# A nanobody against an Arthrobacter HAD domain protein

The target is a HAD domain-containing protein from Arthrobacter, possibly just one domain of it, and the binder is a 116-residue nanobody. All structures and outcomes here are computed, not measured in the lab.

Target: MRKVSLYLDVDGVLCPFGAAGVTDWGTRWRMSNAGLLEVAYAGELVESLNTLSRTPGLRCVWLTSWEEMAPEYLCPAIGLAGREWPVLASSGPAGGEGWWKLRALQRDLEETAPDRAVWIDDQL

Starting nanobody: QVQLQESGGGLVQAGGSLRLSCAASGNISGIKYMGWYRQAPGKEREFVAGILRYNTYYADSVKGRFTISRDNAKNTVYLQMNSLKPEDTAVYYCAAASFPRKPPYWGQGTQVTVSS

Co-folded model of the target and the binder:
Amino acid sequence: MRKVSLYLDVDGVLCPFGAAGVTDWGTRWRMSNAGLLEVAYAGELVESLNTLSRTPGLRCVWLTSWEEMAPEYLCPAIGLAGREWPVLASSGPAGGEGWWKLRALQRDLEETAPDRAVWIDDQL
Amino acid sequence: QVQLQESGGGLVQAGGSLRLSCAASGNISGIKYMGWYRQAPGKEREFVAGILRYNTYYADSVKGRFTISRDNAKNTVYLQMNSLKPEDTAVYYCAAASFPRKPPYWGQGTQVTVSS
């Protein structure tokens, strides 16, 4: 079985930036209270990700500035089945800003050695 | 058990500045997230700013005016509030979260009043 790792961001990927906007996403969106944060999201995207995440050989990984807040607060608030997905945490002081996601990604690739990797982030 | 103690609130004229502090004490080793929330009379509590490890977050309404920072040696988070507006008038609450699966801790709140 081929092993694929999917590295997923939240902002600009699962949730729009700034005001939740139908025009920004082109589909209907919903609001939810994520405990400590209020978020906007597209229900159809969440449903698609839940289906995709059941794919054999696919490993989904949080690579997001939300860090643990993604599985802990976002997932239950929007119904995303990502609570058990690993979280790649930021490391080092502010001097590592801008590149911490790449470093965390590289470390995870070295440790897990997937056959393929997909990185979804609107800031690339 | 974690206790959060806010300080630094008060009355200030529009355009002024305040610095809020929130000191955490007790069993703090598991705390990763700290943040500021506010509640104006008749409104729901809303997010203001937060910090998790090396990442900071701001509500759109305060970006460019407010700055969150953290002093790990003192287990204290700060909110520097500049260019204050009457709309910033609220009780400001500190929150802290441990992971996984624990409810957040909340402080008692500190009043900020911005007069025109």

Numbering runs sequentially along each chain, without an antibody scheme. Mutated residues always belong to the binder, and the partners they contact to the target.

The starting design gathers Tyr33, Tyr37, Pro104 and Trp106 around the target's Leu36, and rests Phe47 on the target's Leu37. CDR2 lies along target residues 65 to 69 and reaches the Ser90 loop, while CDR3 meets the helical residues Glu68, Met69, Glu72 and Tyr73. This is the first incumbent, the best design so far, from which each mutant is made and against which it is judged.

## 1. Lys32Arg/Leu52Met/Asn55Lys/Thr56Pro

Leu52 packs against the target's Glu67 and Met69, and Asn55 touches Ser65 and hydrogen-bonds to Glu67. Lys32 and Thr56 have no steady partner.

The modelled interaction gets much stronger, and this mutant becomes the incumbent. In a shifted pose, Arg32 forms a salt bridge with Glu68, Lys55 bridges Asp11 and Glu97, and Met52 lies against Ser65 and Trp66. Pro56 makes no steady contact, but the binder's Tyr57 gains a hydrogen bond to Asp11. Matching positive charges to this acidic surface probably helps, though the mutations cannot be credited separately.

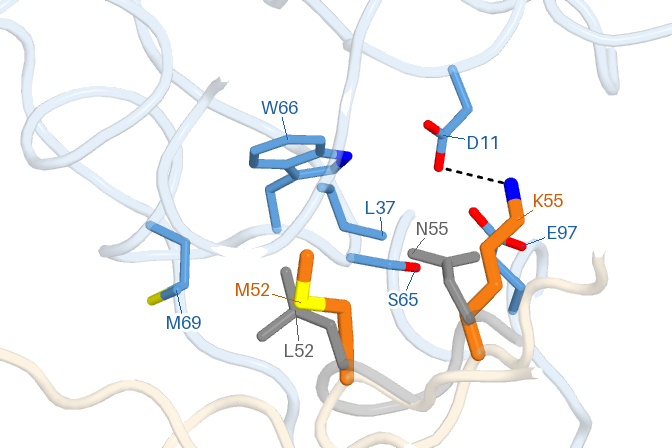
Asn55Lys and Leu52Met near Asp11, Trp66 and Glu97, with the old binder laid onto the new pose (old side chains gray, new ones orange, target residues blue). Dashes in these pictures mark polar contacts in a single prediction; some don't hold up in repeat predictions, and the text doesn't count them.

## 2. Tyr54His

Tyr54, in CDR2, rests on the target's Ser90 and Pro93. The modelled interaction is essentially unchanged, so the incumbent stays. His54 still packs on Ser90 and adds a hydrogen bond to it, perhaps offsetting the lost Pro93 contact.

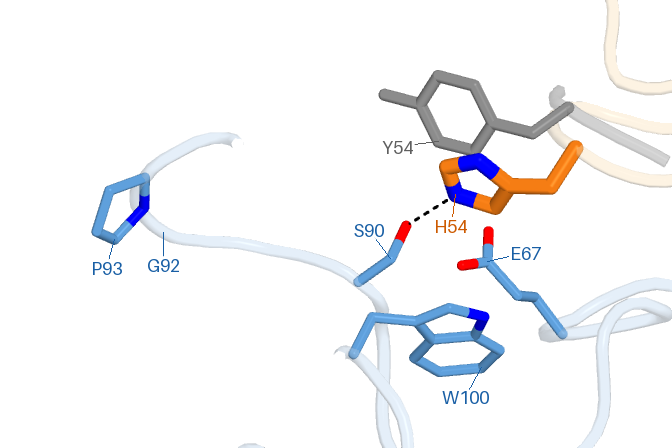
Tyr54His beside the target's Ser90 and Pro93.

## 3. Lys55Asn/Phe99His/Arg101Lys/Lys102Met

Lys55 pairs with the target's Asp11 and Glu97, Phe99 packs on Glu68 and Glu72, and the backbones of Arg101 and Lys102 hydrogen-bond to Glu72 and Tyr73, respectively. The combination is predicted to destabilize the complex greatly. No reliable pose emerges; removing the charge at 55 is a plausible but unisolated cause.

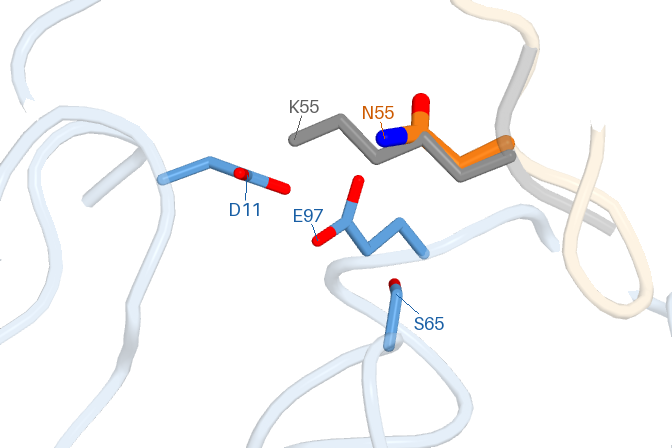
Lys55Asn near Asp11, Ser65 and Glu97, with the mutant laid onto the incumbent's pose.

## 4. Arg32Lys/Met52Ile/Lys55Asp/Ser98Asp

Arg32 and Lys55 make salt bridges to the target, Met52 touches Ser65 and Trp66, and Ser98's backbone bonds to Tyr73. Here the modelled interaction gets much weaker. The pose moves, Lys32 pairs with Glu67, and Asp98 has no steady partner. Asp55 sits close to Asp11, so repulsion likely replaces attraction there.

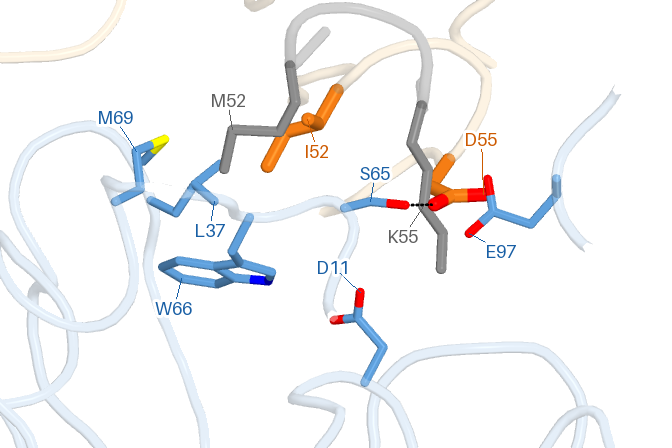
Met52Ile and Lys55Asp near Asp11, Ser65, Trp66 and Glu97.

## 5. Pro104Asp

Pro104, in CDR3, packs against the target's Leu36. This mutation is predicted to destabilize the complex severely, leaving no dependable pose. A carboxylate is a poor neighbour for leucine, and the loop may also miss proline's rigidity.

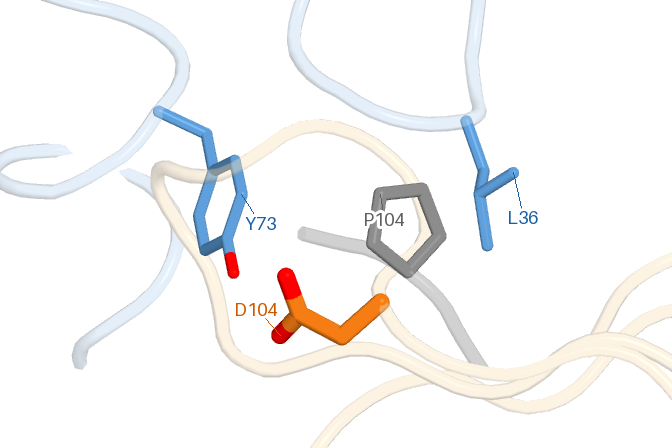
Pro104Asp near Leu36 and Tyr73, with the mutant superposed on the incumbent's pose.

## 6. Arg101Lys

Arg101 lies against the target's Glu72 and Tyr73 and hydrogen-bonds to Glu72 through its backbone. Lysine is predicted to stabilize the complex and is carried into the new incumbent. It keeps those contacts, while the binder's Met52 picks up Met69 and Lys102 loses its bond to Tyr73. The slimmer cation may fit better, but the contacts do not really explain the gain.

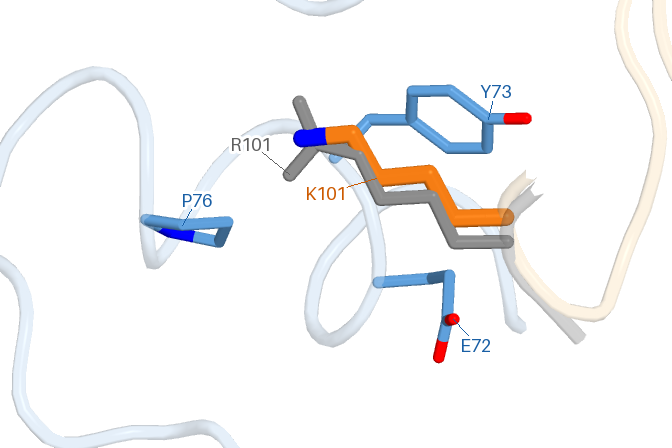
Arg101Lys beside Glu72, Tyr73 and Pro76.

## 7. Arg53Leu/Ala95Met/Ser98Met/Phe99Lys

Arg53 forms a salt bridge with the target's Glu67, Ala95 touches Leu36, Ser98 bonds to Tyr73, and Phe99 covers Glu68 and Glu72. A much weaker modelled interaction results. Leu53 finds Ser65, Ser90 and Trp100, but the methionines only graze the target and Lys99 has no steady partner. The new packing apparently cannot repay the losses.

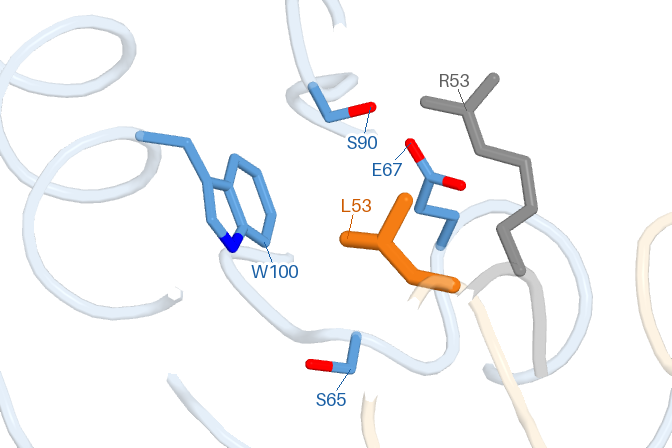
Arg53Leu among Ser65, Glu67, Ser90 and Trp100.

## 8. Arg32Lys/Met52Leu/Lys55His/Lys101Arg

Arg32 pairs with the target's Glu68, Met52 packs on Trp66 and Met69, Lys55 bridges Asp11 and Glu97, and Lys101 bonds to Glu72. Together the mutations are predicted to destabilize the complex markedly. The binder shifts, and Arg101 scarcely reaches Glu72. His55 hydrogen-bonds to Asp11 and touches Phe17, but a mostly neutral ring is probably a poor substitute for lysine's charge.

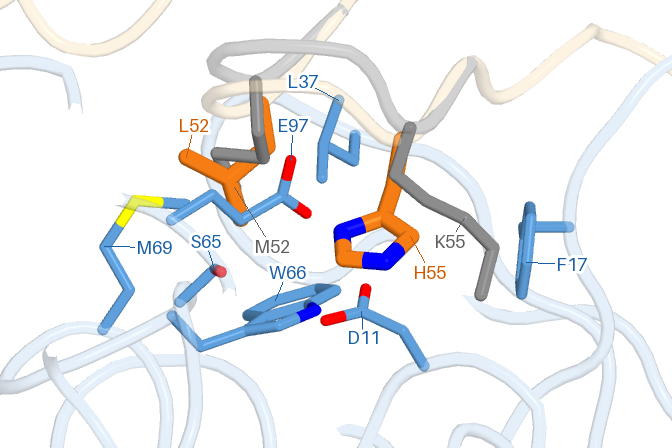
Lys55His and Met52Leu near Asp11, Phe17 and Trp66, with the old binder laid onto the new pose.

## 9. Pro104Ile

Pro104 sits on the target's Leu36. With isoleucine, the modelled interaction gets far weaker, even though Ile104 touches the same leucine. Since aspartate also fares badly, proline's compact shape or its restraint of the backbone seems to matter beyond hydrophobicity.

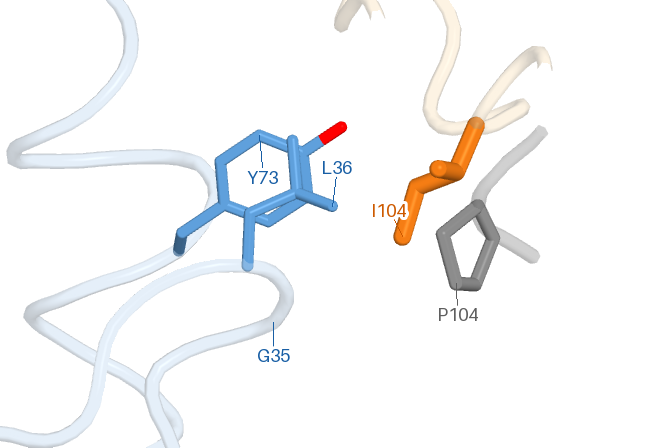
Pro104Ile near Gly35, Leu36 and Tyr73.

## 10. Ser98Glu

Ser98 hydrogen-bonds to the target's Tyr73 through its backbone. The predicted stability of the complex stays about the same, and the incumbent is retained. Glu98 keeps the bond, which presumably depends little on this side-chain swap.

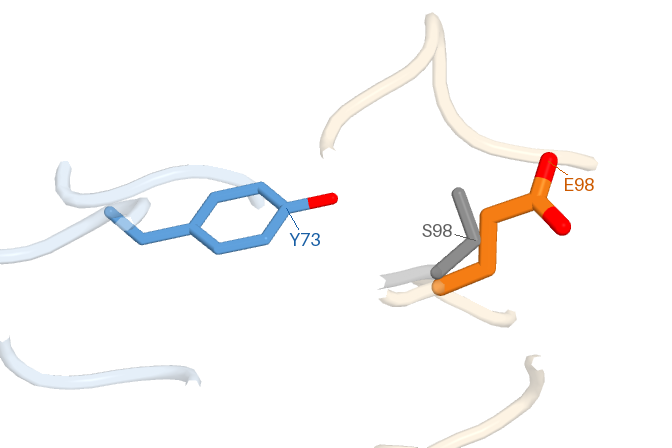
Ser98Glu beside the target's Tyr73.

## 11. Met52Trp/Lys55Leu/Ser98Ala/Pro100Gln

Met52 contacts the target's Trp66 and Met69, Lys55 pairs with Asp11 and Glu97, Ser98 bonds to Tyr73, and Pro100 brushes Glu72 and Tyr73. The modelled interaction weakens sharply, and the binder finds no convincing placement. Tryptophan may crowd its site, and leucine cannot form salt bridges, but neither effect is isolated.

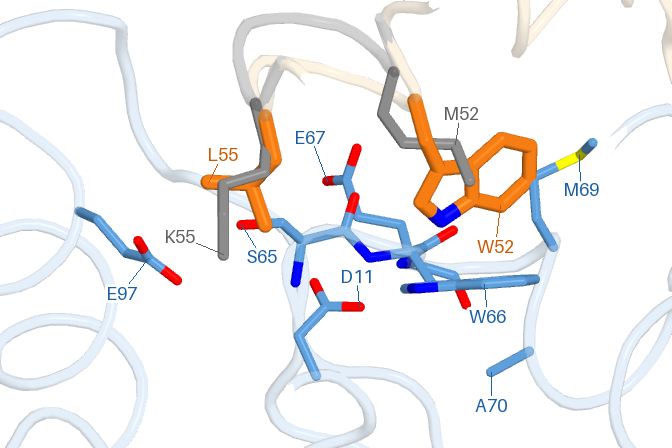
Met52Trp and Lys55Leu near Asp11, Trp66, Met69 and Glu97, with the mutant laid onto the incumbent's pose.

## 12. Lys101Tyr

Lys101 packs on the target's Glu72 and Tyr73, with a backbone bond to Glu72. Tyrosine is predicted to destabilize the complex. It preserves the bond and the Tyr73 contact but no longer packs on Glu72, which suggests that a flexible cation suits this acidic neighbour better.

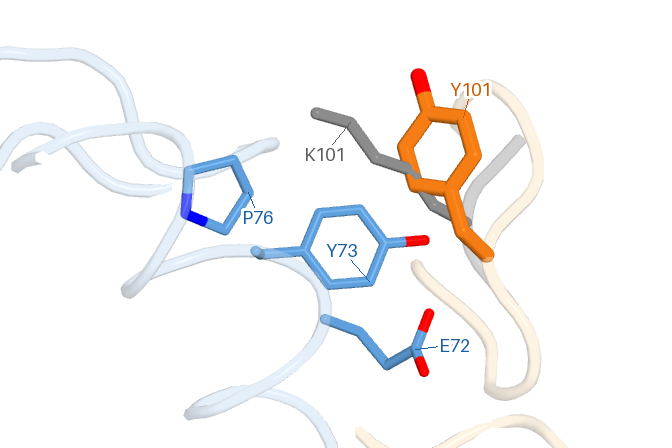
Lys101Tyr beside Glu72, Tyr73 and Pro76.

## 13. Lys101Leu

The same lysine, lying across Glu72 and Tyr73, now becomes a branched hydrophobe. The modelled interaction gets much weaker. Leu101 touches only Tyr73, and losing the backbone bond to Glu72 as well may explain why it costs more than tyrosine.

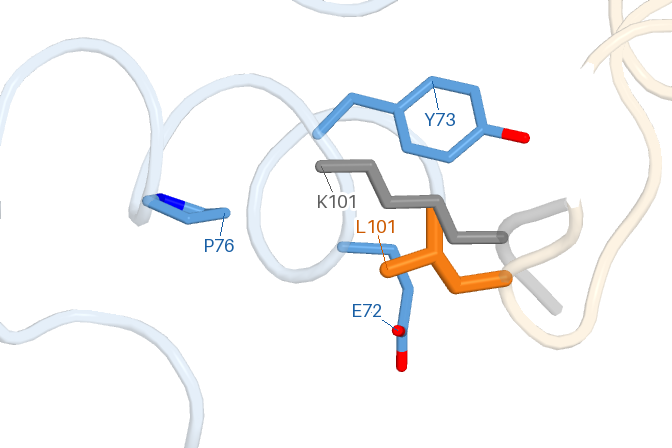
Lys101Leu near Glu72, Tyr73 and Pro76.

## 14. Tyr54His/Lys55His/Lys101Gly/Pro104Ser

Tyr54 touches the target's Ser90, Lys55 bridges Asp11 and Glu97, Lys101 engages Glu72 and Tyr73, and Pro104 meets Leu36. This set is predicted to destabilize the complex heavily, with no trustworthy pose. Tyr54His made little difference alone in an earlier background, so suspicion falls on the other mutations.

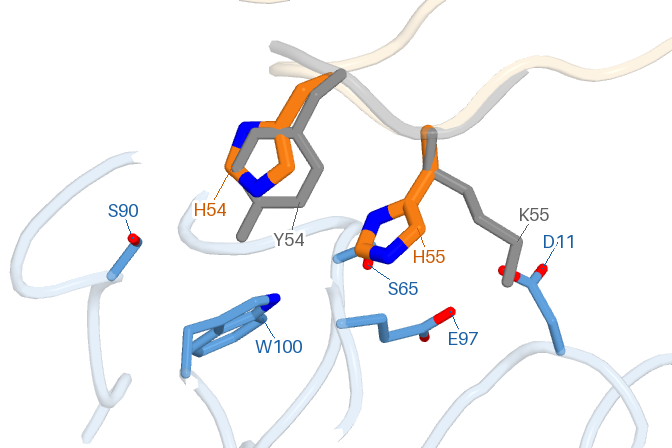
Lys55His and Tyr54His near Asp11, Ser90 and Glu97, with the mutant overlaid on the incumbent's pose.

## 15. Ala97Leu/Ser98Val/Phe99Leu/Pro104Leu

In CDR3, Ala97 skims the target's Leu36, Met69 and Tyr73, Ser98 bonds to Tyr73, Phe99 covers Glu68 and Glu72, and Pro104 touches Leu36. The modelled interaction gets weaker. Leu97 packs against the residues alanine skimmed and Leu104 keeps Leu36, but Val98 and Leu99 largely disengage. The added packing at 97 may cushion those losses.

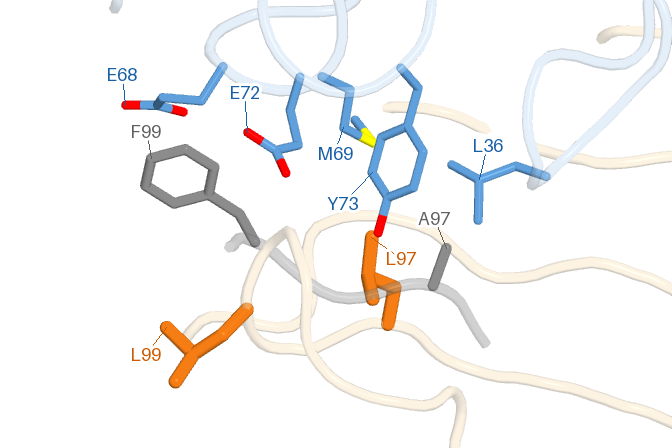
Ala97Leu and Phe99Leu near Leu36, Met69, Glu72 and Tyr73.

## 16. Lys101Gly

Glycine removes the side chain that lies on the target's Glu72 and Tyr73. It is predicted to destabilize the complex substantially. Gly101 hardly touches Glu72, and the binder also loses Ser98's bond to Tyr73 and Phe99's packing on Glu72. The lysine seems to help seat the whole loop.

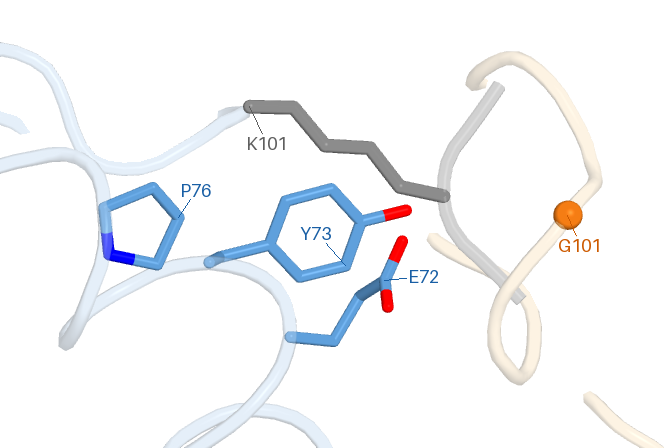
Lys101Gly near Glu72, Tyr73 and Pro76.

## 17. Met52Leu

Met52 packs against the target's Trp66 and Met69. Restoring the original leucine makes the modelled interaction much weaker. Leu52 keeps both partners, yet the binder's Arg32, Ala95 and Ser98 lose their contacts with Met69, Leu36 and Tyr73, respectively. Unbranched methionine may let the surrounding interface settle in a way leucine does not.

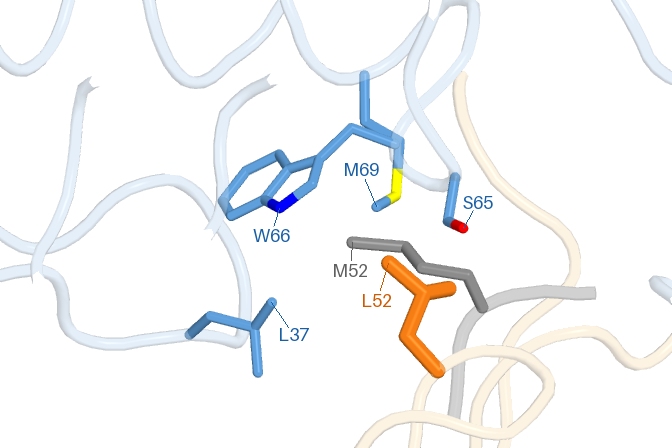
Met52Leu among Leu37, Ser65, Trp66 and Met69.

## 18. Arg53Asn/Tyr54Gln/Lys102Pro/Pro104Ser

Arg53 pairs with the target's Glu67, Tyr54 rests on Ser90, Lys102 grazes Tyr73, and Pro104 packs on Leu36. The mutant is predicted to destabilize the complex considerably. Asn53 bonds to the Ser65 backbone and Pro102 packs on Tyr73, but Gln54 and Ser104 have no steady partners. The lost salt bridge and packing probably outweigh the new contacts.

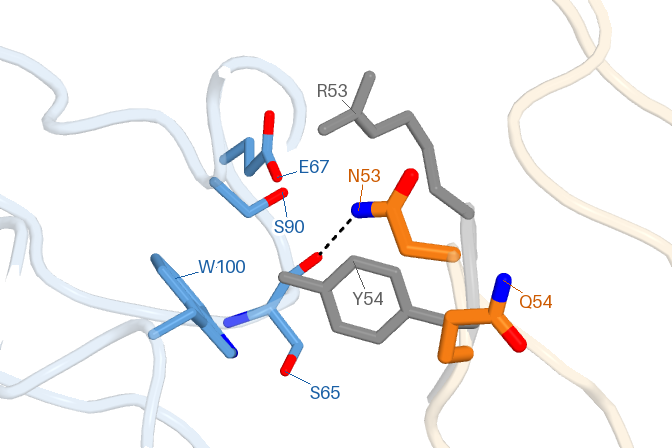
Arg53Asn and Tyr54Gln near Ser65, Glu67, Ser90 and Trp100.

## What this target wants from a binder

The best design is mutant 6, carrying Lys32Arg/Leu52Met/Asn55Lys/Thr56Pro/Arg101Lys. Its interface is confidently modelled, and its predicted interaction is much stronger than the starting design's.

Final nanobody: QVQLQESGGGLVQAGGSLRLSCAASGNISGIRYMGWYRQAPGKEREFVAGIMRYKPYYADSVKGRFTISRDNAKNTVYLQMNSLKPEDTAVYYCAAASFPKKPPYWGQGTQVTVSS

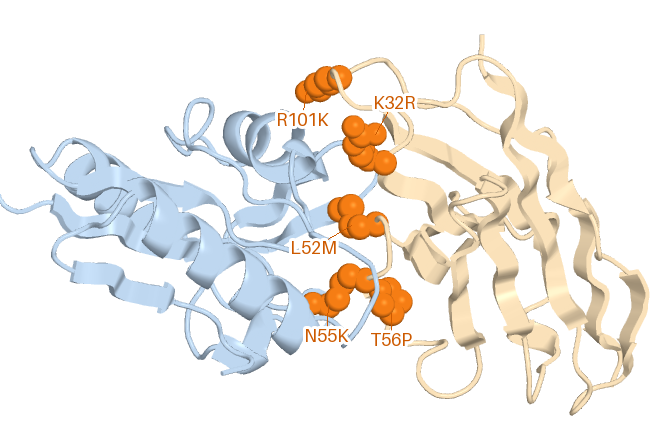
The final complex, with the target pale blue, the binder pale orange and the side chains that differ from the start as orange spheres.

The predictions favor positive charges facing the target's acids: Arg32 at Glu68, Arg53 at Glu67, and Lys55 between Asp11 and Glu97, although these positions were only changed in combination. The target's Leu36 and Leu37 take hydrophobic cover from the binder's Tyr33, Tyr37, Phe47, Ala95, Pro104 and Trp106, while Tyr57 bonds to Asp11 and Trp66, and Phe99 lies over Glu68 and Glu72.

Single mutants give the clearest preferences: flexible methionine at 52 against Trp66 and Met69, lysine at 101 along Glu72 and Tyr73, and proline at 104 on Leu36. Histidine at 54 and glutamate at 98 are tolerated. The predictions argue against an acid facing Asp11, an uncharged residue at 101, and swapping Met52 or Pro104 for a branched hydrophobe, even one that touches the same target residues.